Mutating a minibinder against a Myxococcales zinc ribbon protein

The target is a zinc ribbon domain-containing protein from Myxococcales, and the sequence used may be just one domain of it. Its site combines strand residues, several of them hydrophobic, with an acidic loop and a proline-rich stretch. The binder is a helical miniprotein of 76 residues. Every structure and outcome described here is computed, and none is measured.

Target sequence: MLIACPECAHEVSDRAKSCPKCGFPIAEHVAEQLAAQRAEVERTSRERTGTETDCTPCKGRGFVMLKWQDDRGEERQGFTWCERCDETGRVPVVRSTEGYWAVDLAHIDAFIAGEIGPDSPHVESLGREPPPPPSYPPPKGKADAAGSAHADREANGPADDSGPTGS

Starting binder: PSREERQVVRTAADSLMDHQRAFRKGEMELPRLRRRVERMLEFFREEYREASPELRERWRRLVEEAEELLRAVEAA

This is the structural model for those sequences.
Amino acid sequence: MLIACPECAHEVSDRAKSCPKCGFPIAEHVAEQLAAQRAEVERTSRERTGTETDCTPCKGRGFVMLKWQDDRGEERQGFTWCERCDETGRVPVVRSTEGYWAVDLAHIDAFIAGEIGPDSPHVESLGREPPPPPSYPPPKGKADAAGSAHADREANGPADDSGPTGS
Amino acid sequence: PSREERQVVRTAADSLMDHQRAFRKGEMELPRLRRRVERMLEFFREEYREASPELRERWRRLVEEAEELLRAVEAA
């Protein structure tokens, strides 16, 4: 396709390295314009999926098991509750033209609005494919939180299997 | 069971006892306490399913006690 050189208006190919009349770097200019268009499309394409995925630092648990040595040199172990997911183990998923993102709940609005980007410490790239669902079920609501649904999911009741009795 | 397996179940029991105490004394906000107890409960259930025979009953009791605490927190 022919374009006008930004410097001198000479018609040049949009595949040319440079303008034959003035030497303006056409290839670099076109690449920069395409990059700017892609960045704008990406920024404006961000939308909530309404889904969540595992919080990476705690592997979806909401805590990690840490070991340390106490004052006597004895090994100790304890739960360290994950602040990144507010101890839930879950982070919301945002989709864009570049793929999927895990975004801390407190910063999701800023990411959607374009106020923070993929380089933010509150944003994690999940790749181009939908992430797996959380490894652990959501915290149970009250028993009546099953809502109007008579769904099989909440009807799974307490496990009454023979596992605890040995066979 | 290995030394590590016994240490994990002891750590789990200590954590549950700390949260039972926090509930009784009102030292933790209920939404946070509920989230922590729910996460501990899922972990205890996973450990129960995979526990060595010597520790399986201890894990089962921890599951039961965590379920009791969760019901108490939800009722408050």
């Amino acid at each position: 396709m022919l374009i006008a050189c930004p410097e001198c208006a000479h018609e040049v190919s949009d595949r040319a390295k440079s303008c034959p009349k003035c030497g303006f770097p056409i290839a670099e200019h076109v690449a920069e314009q395409l990059a700017a268009q892609r960045a704008e499309v990406e920024r404006t394409s961000r939308e909530r999926t309404g889904t969540e995925t595992d919080c990476t630092p705690c592997k979806g648990r909401g805590f990690v098991m840490l070991k340390w040595q106490d004052d006597r040199g004895e090994e100790r172990q304890g739960f360290t509750w994950c602040e990144r997911c507010d101890e839930t183990g879950r982070v919301p998923v945002v989709r864009s033209t570049e793929g999927y993102w895990a975004v801390d709940l407190a910063h999701i609005d800023a990411f959607i609005a374009g106020e923070i980007g993929p380089d933010s410490p509150h944003v994690e790239s999940l790749g181009r494919e939908p992430p797996p669902p959380p490894s652990y079920p959501p915290p149970k609501g009250k028993a009546d939180a099953a809502g109007s649904a008579h769904a099989d999911r909440e009807a799974n009741g307490p496990a009454d299997d023979s596992g605890p009795t040995g066979s | 069971p290995s030394r590590e397996e016994r240490q994990v179940v002891r750590t789990a029991a200590d954590s549950l006892m700390d949260h039972q105490r926090a509930f009784r004394k009102g030292e933790m906000e209920l939404p946070r306490l509920r989230r922590r107890v729910e996460r501990m409960l899922e972990f205890f259930r996973e450990e129960y399913r995979e526990a060595s025979p010597e520790l399986r009953e201890r894990w089962r009791r921890l599951v039961e006690e965590a379920e009791e605490l969760l019901r108490a927190v939800e009722a408050a």

At the start, binder helix 1 lies along target M65, G78, F79 and W81. Helix 2 also meets F79 and W81, and reaches the target's acidic D86 and E87 and prolines P137 and P139. Mutations always refer to the binder. Each mutant is built from and compared with the incumbent, the best design so far.

The first mutant is R39Y/E46I, both in helix 2. R39 rests against target W81, T88 and P139 and hydrogen bonds to the backbone of T88 and P137, while E46 forms a salt bridge with target R61 and a hydrogen bond with Y136. The pair is predicted to destabilize the complex greatly and is dropped. No reliable binding mode emerges. Tyrosine may be unable to copy the reach and hydrogen bonding of arginine, though the isoleucine could also be responsible.

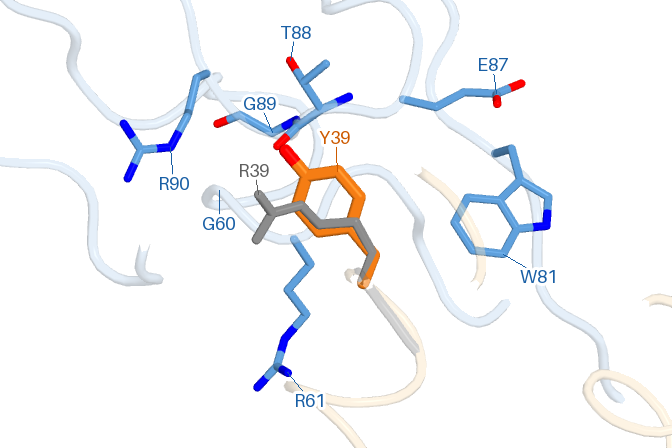
R39Y overlaid near target W81, E87, T88 and R90, with the old side chain gray, the new one orange and target residues blue. Only one of the repeated predictions is pictured each time, with dashes for its possible hydrogen bonds; a bond that most other predictions lack is treated as absent in the text.

R32N/R60L changes R32 in helix 2, which forms salt bridges with target D86 and E87, and R60 in helix 3, which has no lasting contact with the target. Strong destabilization is predicted, and the starting design stays. The mutant has no well-defined position on the target. Short, neutral asparagine cannot pair with the acidic loop as arginine does, which is the likelier explanation.

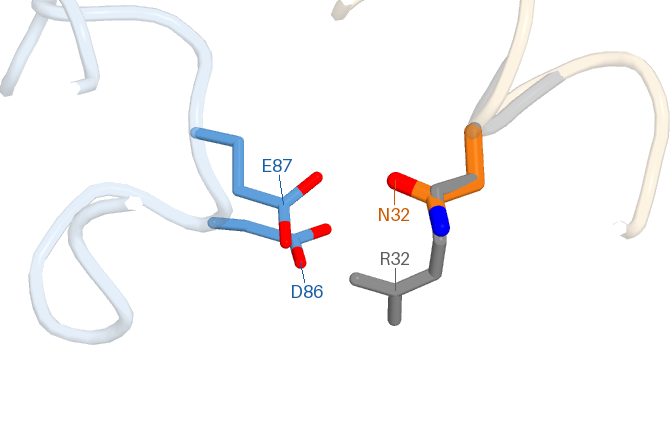
R32N overlaid beside target D86 and E87.

In H19L/R36Q, both original residues lean on target W81, H19 from helix 1 and R36 from helix 2. R36 also lies against target E87 and forms a salt bridge with it. These mutations are predicted to destabilize the complex severely and are set aside. Their placement is uncertain. Both remove flat groups suited to a tryptophan ring, and glutamine gives up the charge, so either could matter.

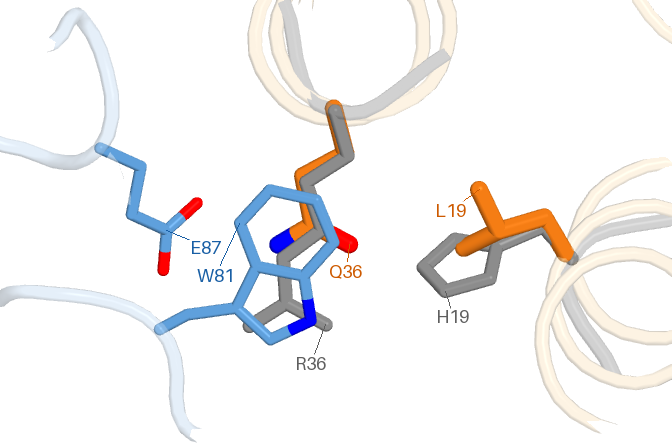
H19L and R36Q overlaid near target W81 and E87.

Q7L/E46F alters Q7 in helix 1, which only grazes target E75, R76 and Q77, and E46, the partner of target R61 and Y136. The pair is predicted to stabilize the complex greatly and becomes the incumbent. L7 settles against target Q77, and F46 against P137 and P138. The binder shifts, bringing its R3 into a salt bridge with target E75, V8 onto M65 and M40 onto F79, while its E38 leaves P139 and K140. Aromatic rings stack well on proline, which plausibly outweighs the lost polar contacts, but the leucine may share the credit.

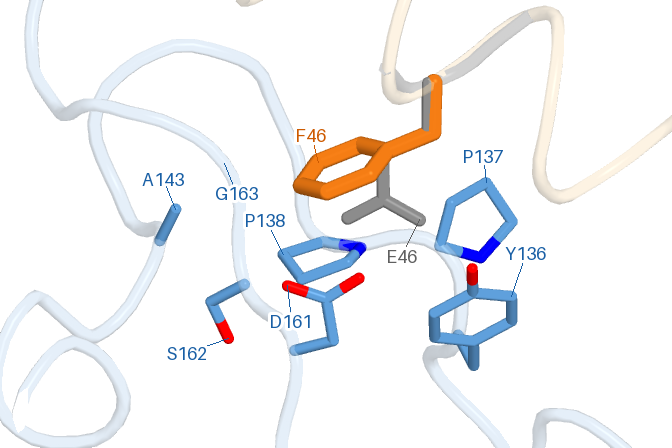
E46F near target Y136, P137, P138 and A143, with the old binder overlaid on the new pose.

In the new incumbent, V8 of helix 1 sits on target M65, and E42 of helix 2 on Y136 and P137. V8T/E42D is predicted to leave the stability of the complex about unchanged and is not kept. The binder moves somewhat, T8 only brushes M65 and Q77, and D42 retains P137. Both replacements resemble the originals, which may explain the tolerance.

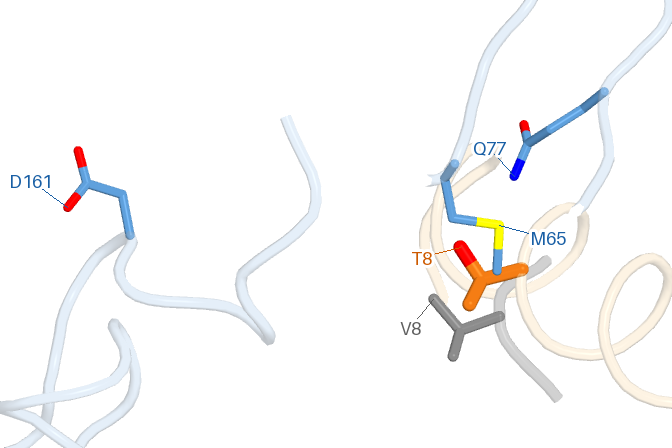
V8T near target M65 and Q77.

H19M/R36P revisits the two residues flanking target W81, including the R36 salt bridge to target E87. The prediction is a large destabilization, so the incumbent holds. No dependable pose is found. Besides removing the charge and the long side chain, proline may disrupt helix 2, although the methionine's part cannot be separated.

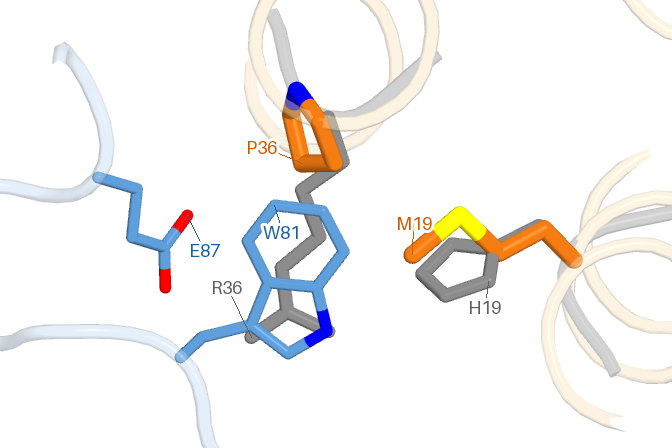
H19M and R36P overlaid near target W81 and E87.

E4K/R32M involves two salt bridges, from E4 in helix 1 to target K67 and from R32 to target E87. This mutant is predicted to destabilize the complex strongly and is discarded. Its binding mode is unresolved. Lysine would face a like charge and methionine offers the acidic loop no charge, so lost electrostatic pairing is a reasonable inference.

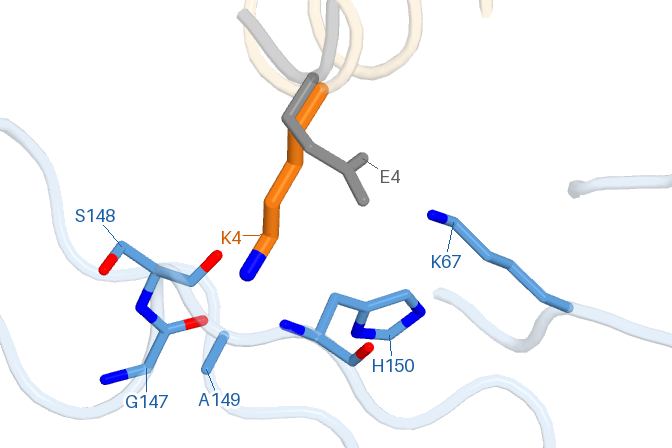
E4K overlaid near target K67 and the stretch from G147 to H150.

R36K/F43L replaces R36, on target W81 and E87, and F43 in helix 2, which covers target R61, F63, M65 and F79. Although both swaps are conservative, they are predicted to destabilize the complex greatly, and neither is retained. The binder cannot be placed with confidence. Lysine keeps the charge but lacks arginine's flat end group, and leucine is smaller than phenylalanine, so shape may matter at either position.

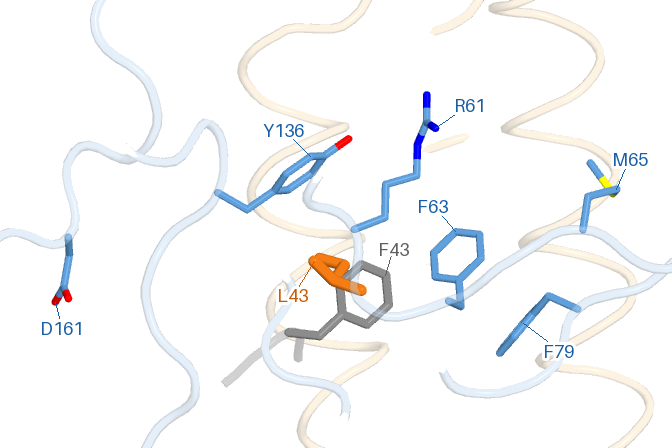
F43L near target R61, F63, M65 and F79.

R3D/S15N falls within helix 1, where R3 pairs with target E75 and S15 touches target F79. A large destabilization is again predicted, leaving the incumbent in place. There is no trustworthy pose to inspect. Aspartate could repel E75, while the contribution of asparagine is unknown.

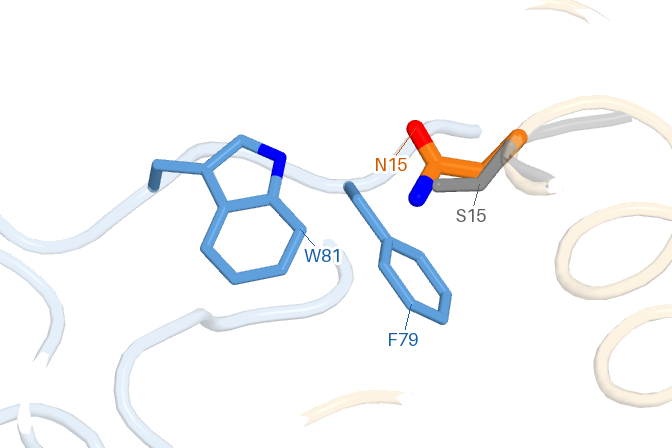
S15N overlaid beside target F79 and W81.

R49M/E50Q lies further along helix 2. R49 hydrogen bonds to the backbone of target P138, and E50 has no consistent partner. Predicted stability hardly changes, and the mutant is not adopted. With a shift of the binder, M49 lies against target K140 and Q50 remains free. The new packing may offset the lost hydrogen bond, or this edge may simply contribute little.

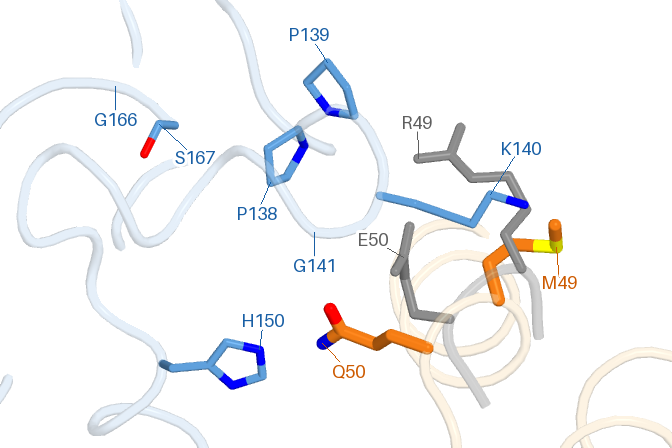
R49M and E50Q near target P138, P139, K140 and H150.

R35K/E50Y changes the same unengaged E50 along with R35 in helix 2, which now only skims target D86, E87 and T88. The combination is predicted to destabilize the complex substantially and is dropped. Yet K35 forms a salt bridge and a backbone hydrogen bond with D86 and rests on E87 and T88, while Y50 finds no regular partner. As the binder shifts, its R39 gains a hydrogen bond to the target G60 backbone, but its R3 loses E75, and its F46 and R49 lose P138. Those losses may outweigh the gains, though the contacts alone do not clearly account for so large a change.

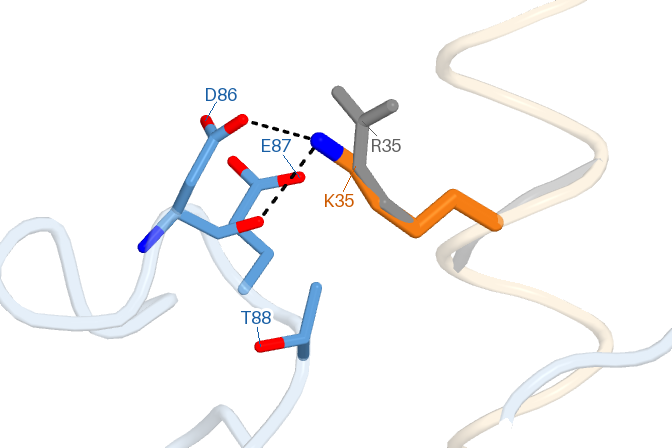
R35K near target D86, E87 and T88, with the old binder overlaid on the new pose.

S15E/E42D combines changes at S15, against target F79, and E42, against target Y136 and P137. It is predicted to stabilize the complex and takes over as the incumbent, keeping Q7L/E46F. E15 holds on to F79 and adds a hydrogen bond to target W81. D42 keeps only P137, and binder M40 leaves F79. Glutamate appears to have the length and acceptor group needed to reach the tryptophan's ring NH. E42D also appeared in a neutral mutant, which points toward S15E, although neither is tested alone.

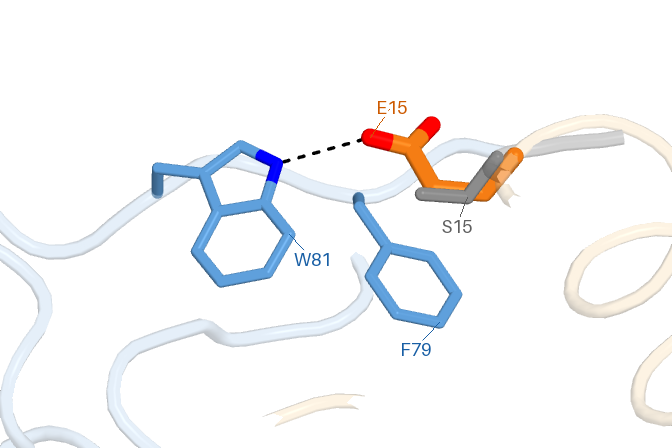
S15E beside target F79 and W81.

V8Y/F43M modifies V8, on target M65, and F43, now against target F63, M65, F79 and A149. Strong destabilization of the complex is predicted, so the incumbent remains. Y8 still meets M65, but M43 keeps only F63 and F79. The binder shifts, and its R39 hydrogen bonds to the backbone of target G60 and R61. Flexible methionine probably covers this patch less well than an aromatic ring, and the bulky tyrosine may also displace helix 1.

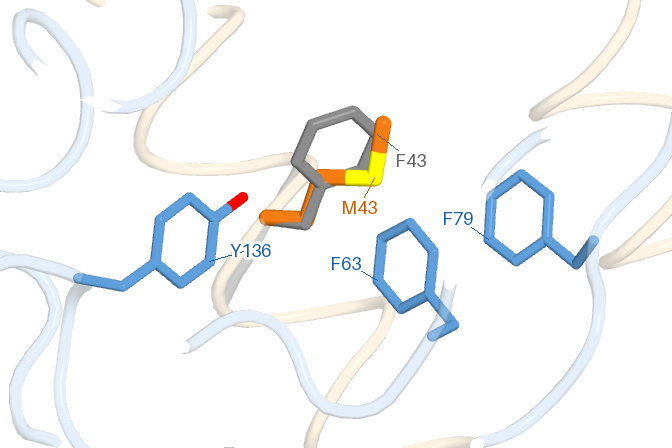
F43M near target F63, F79 and Y136, with the old binder overlaid on the new pose.

V8P/E47L changes V8, on target M65, and E47 in helix 2, which lightly contacts target A149 and H150. The mutations are predicted to destabilize the complex greatly and are not kept. The binder takes a different pose, with P8 making no sustained contact and L47 just grazing target Q77. A proline inside helix 1 could distort the face that meets the strands.

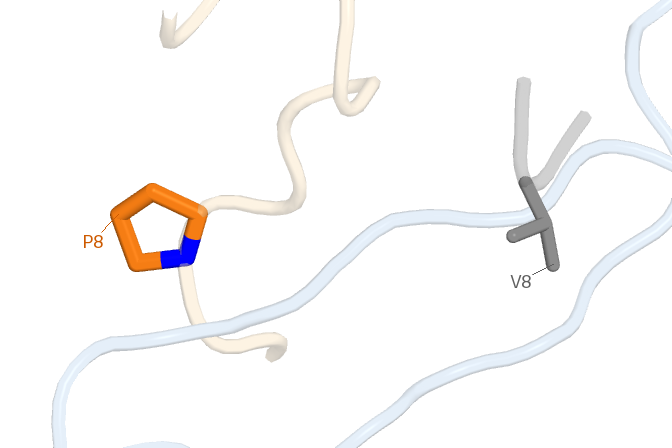
V8P, with the old binder overlaid on the new pose and no target residue close enough to draw.

L7T/R36I replaces L7, against target Q77, and R36, against target W81 and E87. Here the prediction is severe destabilization, and the incumbent stands. The mutant settles into no clear pose. Isoleucine cannot form the salt bridge, and threonine offers less packing surface than leucine, so both may contribute.

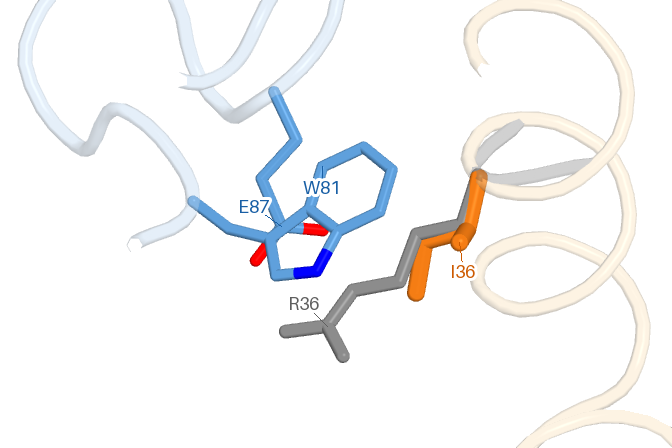
R36I overlaid near target W81 and E87.

The best design overall is Q7L/S15E/E42D/E46F. It has a confidently modelled interface and is predicted to form a much more stable complex than the starting binder.

Final binder: PSREERLVVRTAADELMDHQRAFRKGEMELPRLRRRVERMLDFFRFEYREASPELRERWRRLVEEAEELLRAVEAA

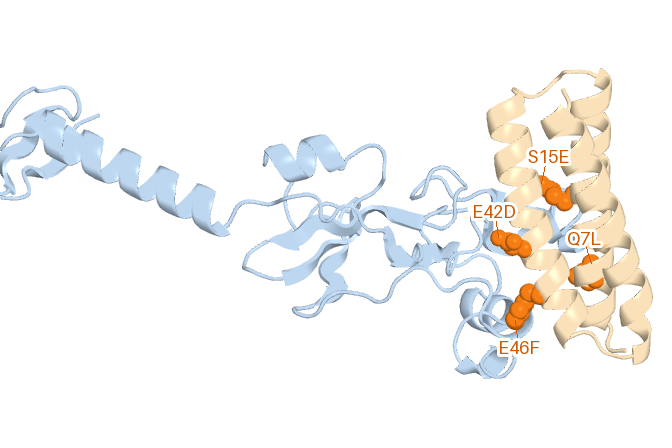
The whole final complex, with the target pale blue, the binder pale orange and the side chains that differ from the start as orange spheres.

Against this target, the predictions favor aromatic rings on helix 2, with F43 over target F63, M65 and F79, and F46 on target P137 and P138. On helix 1 they favor leucine at 7 against target Q77, a compact residue at 8 beside M65, and glutamate at 15 to hydrogen bond with W81, while T11 lies across the strands. Binder H19, R36, R39 and M40 also surround W81, and R32 and R36 pair with target E87. Those three arginines look worth keeping, especially R36, since every mutant lacking it is predicted to be far less stable. Positions 42, 49 and 50 tolerate the mild changes tried.

The predictions argue against helix prolines, nonaromatic replacements for F43, and charge reversals at binder 3 and 4, opposite target E75 and K67. Because every mutation comes paired with another, each of these single-position preferences remains an inference.